Nanobody designs against a gammaproteobacterial DNA-binding protein

The target was a DNA-binding protein from Gammaproteobacteria: MKINSSDWHPADIIAALKKKGTTLANLSRQSGLSSSTLSNALARPWTKGEFIIAQALDVEPYEIWPSRYIDSITNEPIKRVLRLTSTTKKKKKRKSTSKRKKINKE

The starting nanobody, numbered sequentially, was: EVQLVESGGGLVQAGGSLRLSCVASGITLSNRLLAWYRQPPGNERDWVATIVTSRLFYADSVKGRFTVSRDNAKNTLYLQMNSLEPEDTATYYCWDYDYDIWGQGTLVTVSS

Predicted complex (target, then binder):
Amino acid sequence: MKINSSDWHPADIIAALKKKGTTLANLSRQSGLSSSTLSNALARPWTKGEFIIAQALDVEPYEIWPSRYIDSITNEPIKRVLRLTSTTKKKKKRKSTSKRKKINKE
Amino acid sequence: EVQLVESGGGLVQAGGSLRLSCVASGITLSNRLLAWYRQPPGNERDWVATIVTSRLFYADSVKGRFTVSRDNAKNTLYLQMNSLEPEDTATYYCWDYDYDIWGQGTLVTVSS
Repeated sequence: MKINSSDWHPADIIAALKKKGTTLANLSRQSGLSSSTLSNALARPWTKGEFIIAQALDVEPYEIWPSRYIDSITNEPIKRVLRLTSTTKKKKKRKSTSKRKKINKE
Repeated sequence: EVQLVESGGGLVQAGGSLRLSCVASGITLSNRLLAWYRQPPGNERDWVATIVTSRLFYADSVKGRFTVSRDNAKNTLYLQMNSLEPEDTATYYCWDYDYDIWGQGTLVTVSS
């Protein structure tokens, strides 16, 4: 594994998830994966795992792992595409869950 | 509605300097993955530099001579070009990764 000083340290990622009220294991299970699977995104490039973590943190994946969006040889930007996100792409990751609590006042 | 507009190009003698600007509207540039590309006359578009969050990346041909920066308050991406060479002659474009959009370009001509 190559550690790039521009990327978030794995401990910082874990701490950020905890501040959002979750854990890597919980997020993994909520995403339909085994409890240990999502940690692979911390160790190596994995587009799906990266998007799951970034979405939970409300940032873009390239904010957490800039080095994974740059070709290691040419230094050019790399386009990374999540094929399983066609429906998710339409939703646009709005923070919509907060609205459900507000309508129960009747 | 999302637009990038480059400016600052012109004619300059070899060894000179120019600063290019890319002003964005419809999006906020902070933390985004943004890049400068250039297209020499009669050639394909080549990558020049990238900024993502606070990290900077440069093509070998411009490293040490060009500096990319971002001014979040002015929503503007800059390319400071020093020690210009005739081989730097090109139309320069800024590019946004998320929207995959380009500006119209600004022409830089370096005379010897």

All structures and binding outcomes described here were predicted by a model, and none was measured.

Consider first L33P, which replaced a CDR1 leucine resting on the target's Y62 and P77. Predicted binding fell sharply, and the starting design remained the incumbent. The model found no reliable pose, perhaps because proline both reaches less far and constrains the backbone.

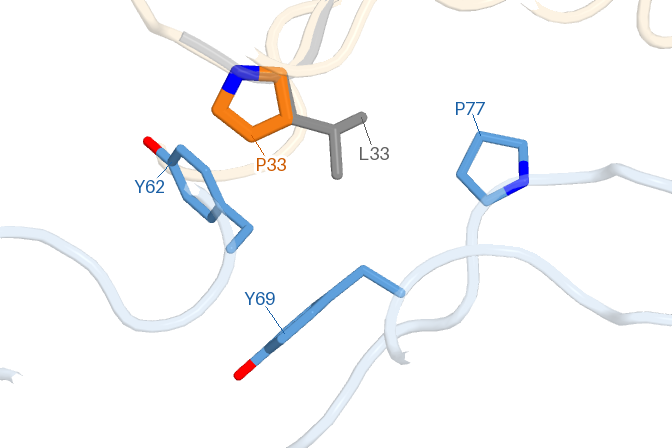
L33P overlaid on the earlier pose near target Y62, Y69 and P77, with the old side chain gray, the new one orange and target residues blue. Dashes in these pictures mark polar contacts in a single prediction; only those that persist from model to model count as bonds in the text.

The next design combined V52A, F57N and D98N. On the target, the valine had touched Y62 and P66, the phenylalanine I70, and the aspartate had hydrogen-bonded to Y62 beside the similarly charged E60. Versus the incumbent, it was predicted to bind worse. N57 hydrogen-bonded to target N75, and N98 to target E60 and Y62, but A52 only grazed P66. Lost packing may have outweighed the new bonds.

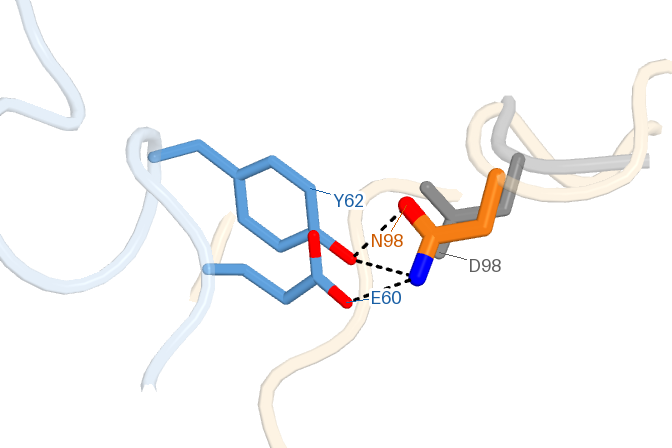
D98N beside target E60 and Y62.

N31R, R32G and L33D rewrote a CDR1 stretch that touched target E63, Y62 and P77. Computed binding strength seemed far lower than the incumbent's, and no pose was convincing. A charge at the hydrophobic position 33 was a plausible cause, though it was not tested alone.

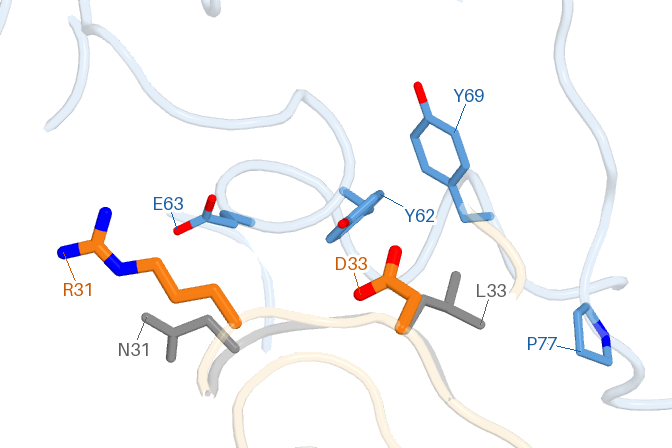
L33D and N31R near target Y62, E63, Y69 and P77.

R32I and A35M altered residues that just brushed target Y62 and P77. With them came Y97D, removing a CDR3 tyrosine that lay against target Y62, Y69 and K79 and hydrogen-bonded to the R80 backbone. Against the incumbent, this design lost heavily on predicted affinity and could not be placed reliably. The well-connected tyrosine seemed the likeliest loss to matter.

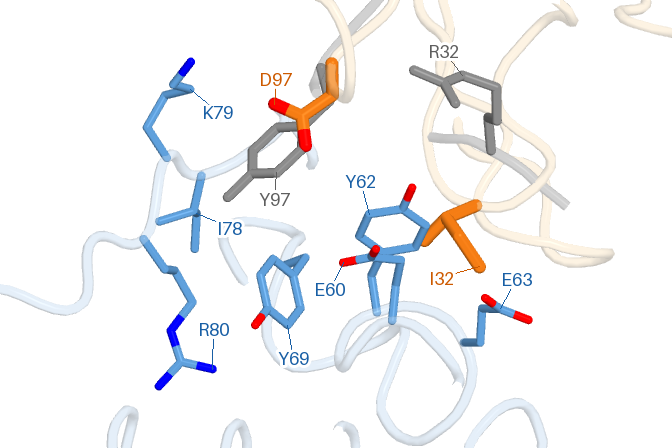
Y97D and R32I near target Y62, Y69, K79 and R80.

L33V, A35L and R55Y changed the leucine on target Y62 and P77, the alanine near P77, and a CDR2 arginine on target S6. The design was expected to bind much more weakly than the incumbent. With no dependable pose, the contacts could not tell the changes apart.

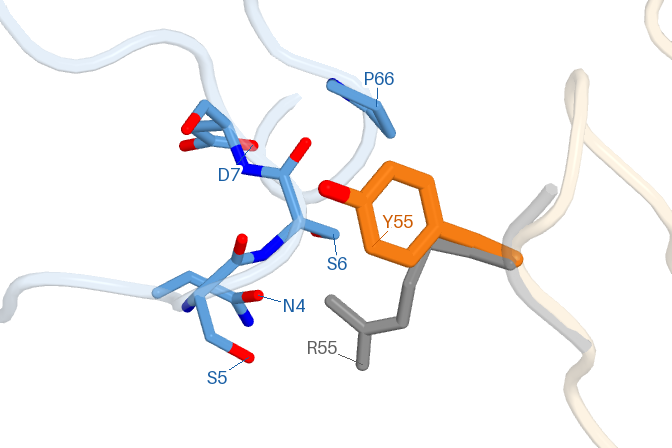
R55Y near target S6 and P66.

F57Y, Y97F and D98F altered the ring on target I70 and the CDR3 pair on target Y62. For modelled binding, the combination was severely detrimental, leaving the pose uncertain. Stripping polar groups from both CDR3 residues may have been responsible.

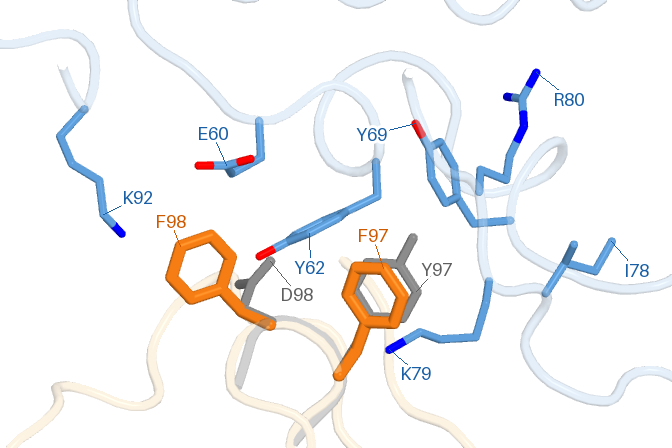
Y97F and D98F near target E60, Y62, Y69 and R80.

Take Y97R, which changed only the tyrosine lying among target Y62, Y69, K79 and R80. It greatly worsened predicted binding, and no credible complex emerged. A flexible, charged chain presumably could not reproduce the ring's fit, especially beside basic target residues.

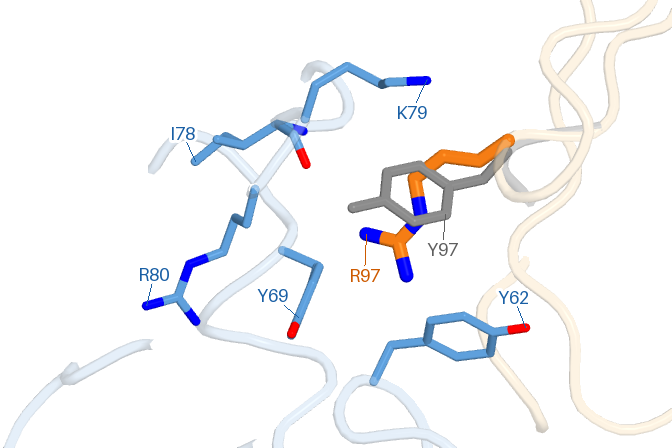
Y97R among target Y62, Y69, K79 and R80.

R55G, L56T and F57Y covered the arginine on target S6, a leucine without lasting contacts, and the ring on target I70. Compared with the incumbent, the design bound worse in the model. The pose shifted, with Y57 touching target I70 and N75 and the binder's L33 gaining a backbone hydrogen bond to target Y62. G55 held nothing steadily, which may have cost more than these gains returned.

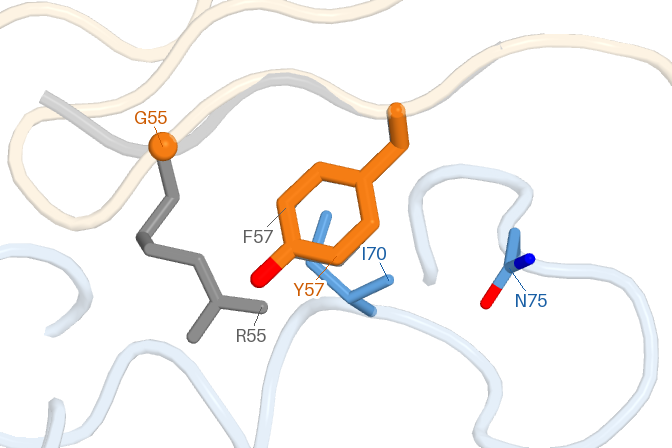
F57Y and R55G with target I70 and N75.

V52L, R55L and F57G replaced the CDR2 side chains facing target Y62, P66, S6 and I70. Predicted binding strength came out below the incumbent's. Both leucines reached target P66 and I70, but the binder shifted and gave up contacts with target E63, P77 and K79. Removing the ring at 57 may have allowed that slip.

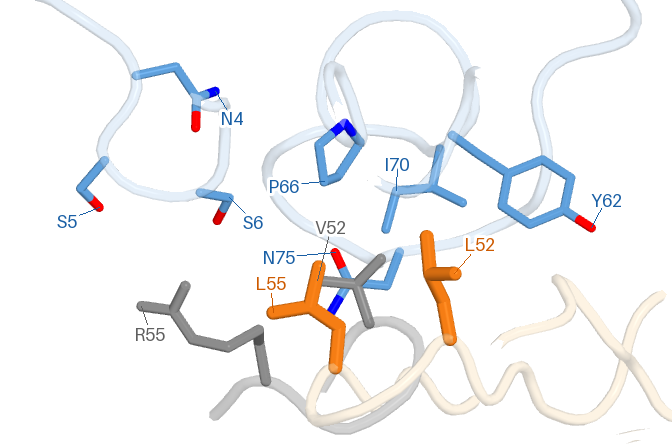
R55L and V52L near target S6, Y62, P66 and I70.

T50W enlarged a small CDR2 residue sitting against target P77. It lost to the incumbent by a wide margin on computed affinity. The model could not settle on a pose, suggesting that there was no room for tryptophan.

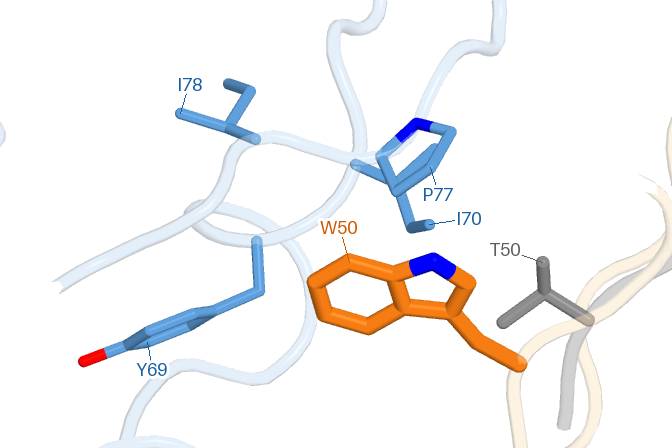
T50W near target Y69, I70 and P77.

R55L was then tried alone, replacing the arginine on target S6. The design was expected to bind more strongly and became the incumbent. Leucine kept that contact and added target P66, whose nonpolar ring probably suited it. The earlier setback with this change therefore seemed to lie with its companions or their combination.

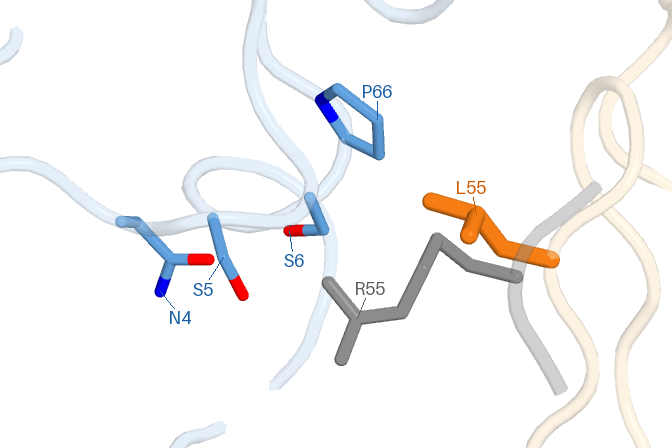
R55L beside target S6 and P66.

On that background, W95F shrank the CDR3 tryptophan lying on target P77. As far as predicted binding went, it was highly detrimental. No trustworthy pose remained, perhaps because the smaller ring covered the proline too poorly.

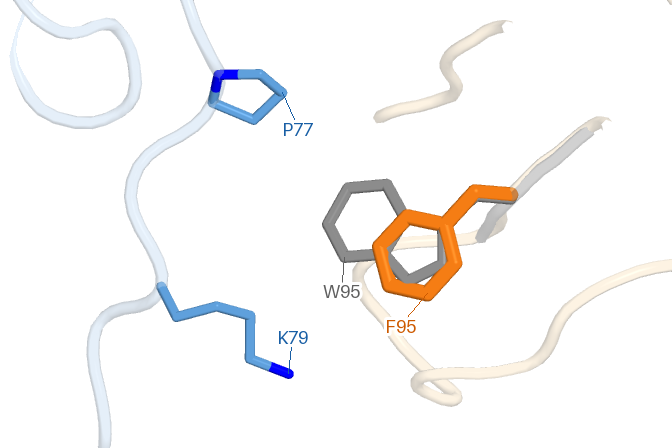
W95F near target P77 and K79.

Consider next V52A alone, trimming the valine on target Y62 and P66. It made modelled binding far worse and left the placement unresolved, probably through lost hydrophobic packing. The contacts did not explain why the earlier combination containing V52A had suffered less.

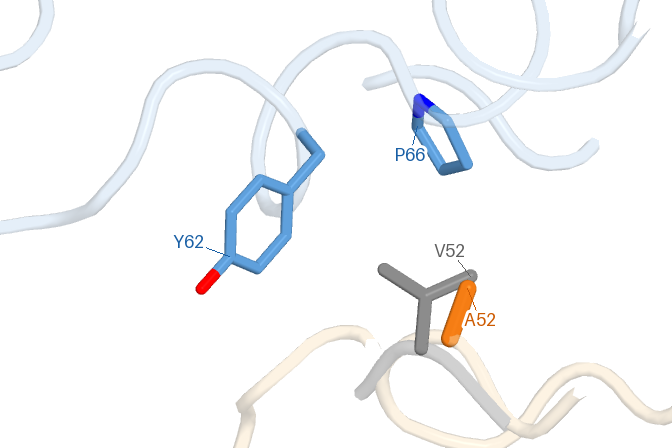
V52A beside target Y62 and P66.

D98T replaced the aspartate that touched and hydrogen-bonded to target Y62, close to target E60. Versus the incumbent, it was predicted to bind better, and it was carried forward with R55L. Threonine kept the hydrogen bond, while the binder's Y97 gained one to the backbone of target I78. Relief of the repulsion between two acids was the likely benefit.

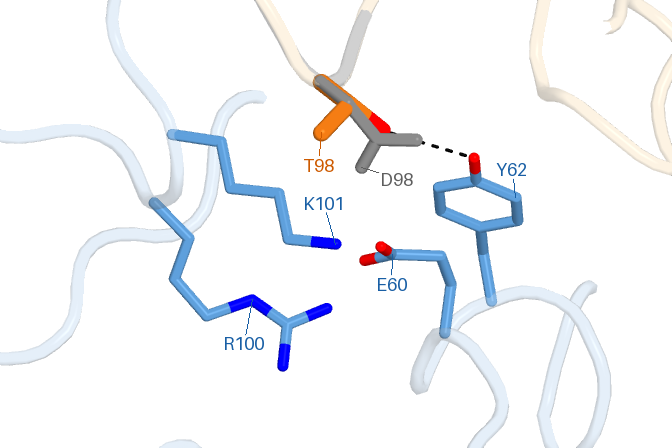
D98T beside target E60 and Y62.

L33N put an amide where leucine had met target Y62 and P77. Binding strength was computed to be far below the incumbent's, with no well-defined complex. Since the two side chains are similar in size, this pointed to a need for nonpolar character.

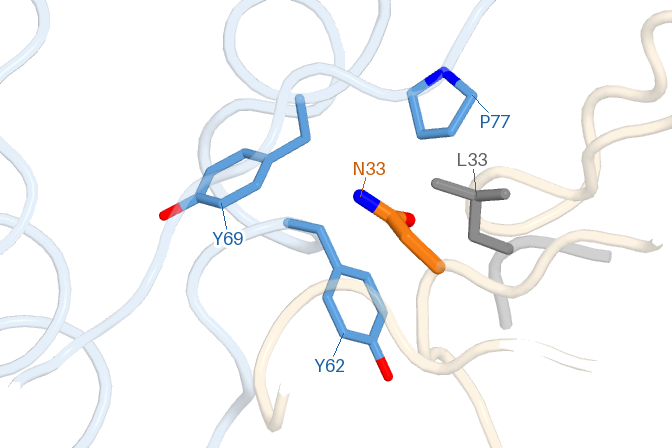
L33N near target Y62, Y69 and P77.

L33F, V52I and F57R changed the leucine on target Y62 and P77, the valine on Y62 and P66, and the phenylalanine now on I70 and N75. Against the incumbent, the design won on predicted affinity, and all three changes were kept. F33 added target Y69, I52 and L55 both reached target I70, and R57 retained the old ring's partners. The binder's N31 left target E63, and its Y97 lost the bond to target I78. Fuller hydrophobic packing probably outweighed those losses, though no single change could be credited.

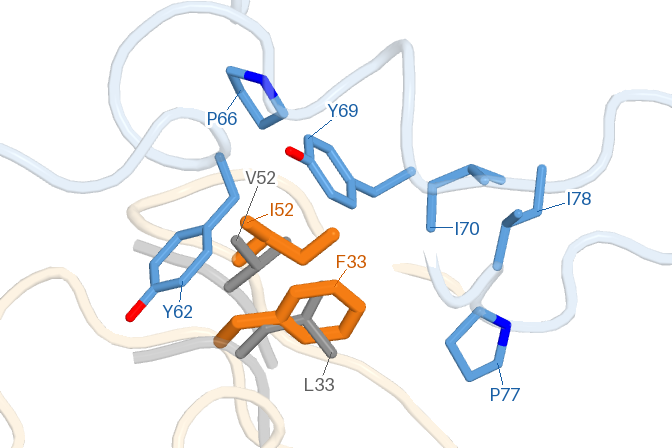
L33F and V52I among target Y62, P66, Y69, I70 and P77.

T98G removed the side chain that hydrogen-bonded to target Y62. Expected binding was on par with the incumbent, which stayed. Glycine made no persistent contact, suggesting that losing the aspartate's charge had mattered more than keeping the bond.

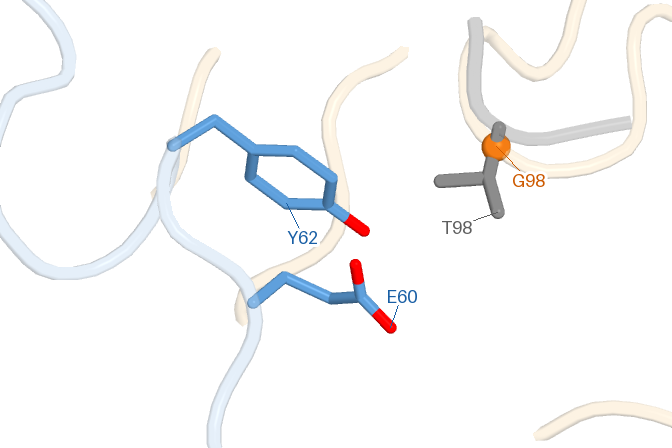
T98G beside target E60 and Y62.

R57T shortened the arginine lying along target I70 and N75. For predicted binding it was neutral, and it was not adopted. Threonine still touched I70 and hydrogen-bonded to the N75 backbone, while the binder's L55 lost its I70 contact. Position 57 apparently did not need a positive charge.

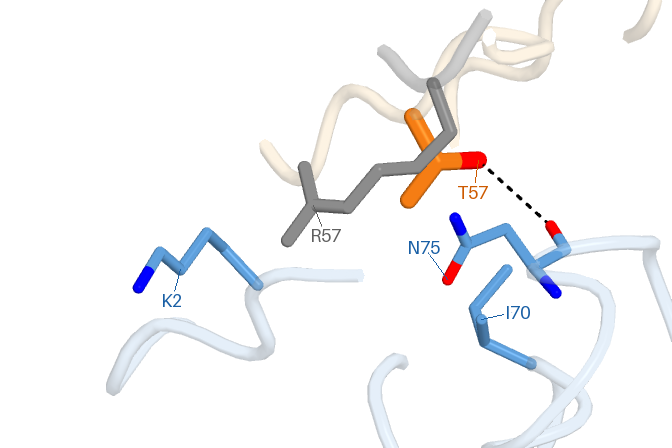
R57T beside target I70 and N75.

F33L and I52G reduced the side chains covering target Y62, P66, Y69, I70 and P77, while L56I changed one with no stable partner. Taken together, they greatly worsened predicted binding. In a shifted pose, L33 kept only target Y62 and G52 scarcely reached it. New hydrogen bonds formed to that tyrosine, but other contacts with target S6, E63 and I70 disappeared. Hollowing out the hydrophobic center was the probable cause.

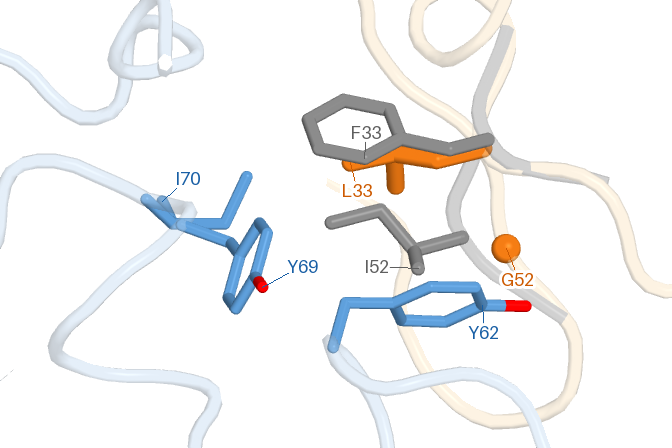
F33L and I52G near target Y62, Y69 and I70.

The best design carried L33F, V52I, R55L, F57R and D98T, and was predicted to bind far better than the start, with a confidently modelled interface.

Its sequence was: EVQLVESGGGLVQAGGSLRLSCVASGITLSNRFLAWYRQPPGNERDWVATIITSLLRYADSVKGRFTVSRDNAKNTLYLQMNSLEPEDTATYYCWDYTYDIWGQGTLVTVSS

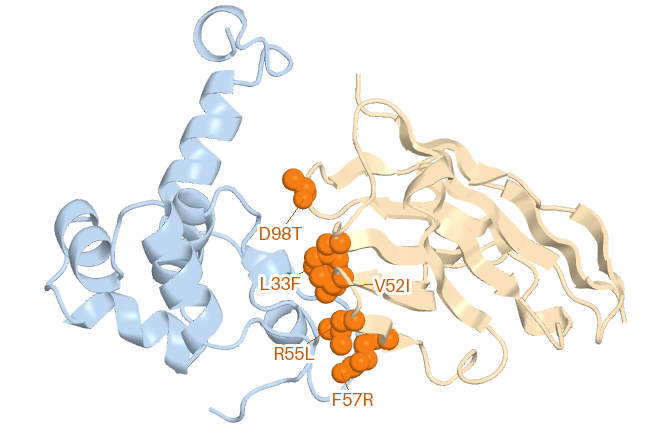
The final complex, with the target pale blue, the binder pale orange and side chains that differ from the start as orange spheres.

The predictions favored a binder that covered the target's Y62, P66, Y69, I70 and P77 with well-fitted hydrophobic side chains: phenylalanine at 33 together with isoleucine at 52, leucine at 55, and tryptophan at 95. They also favored keeping tyrosine at 97, which combined ring packing with a hydrogen bond to the target's R80 backbone. Binder position 98 did best small and uncharged beside target E60, while 57 accepted either arginine or threonine against target I70. The binder's W47 on target N75 through P77, T53 on target E63, and D100 in a salt bridge with target K79 completed the interface, though none was varied. The predictions argued against proline or polar residues at 33, tryptophan at 50, smaller side chains at 52 or 95, charged replacements at 97, and an acid at 98.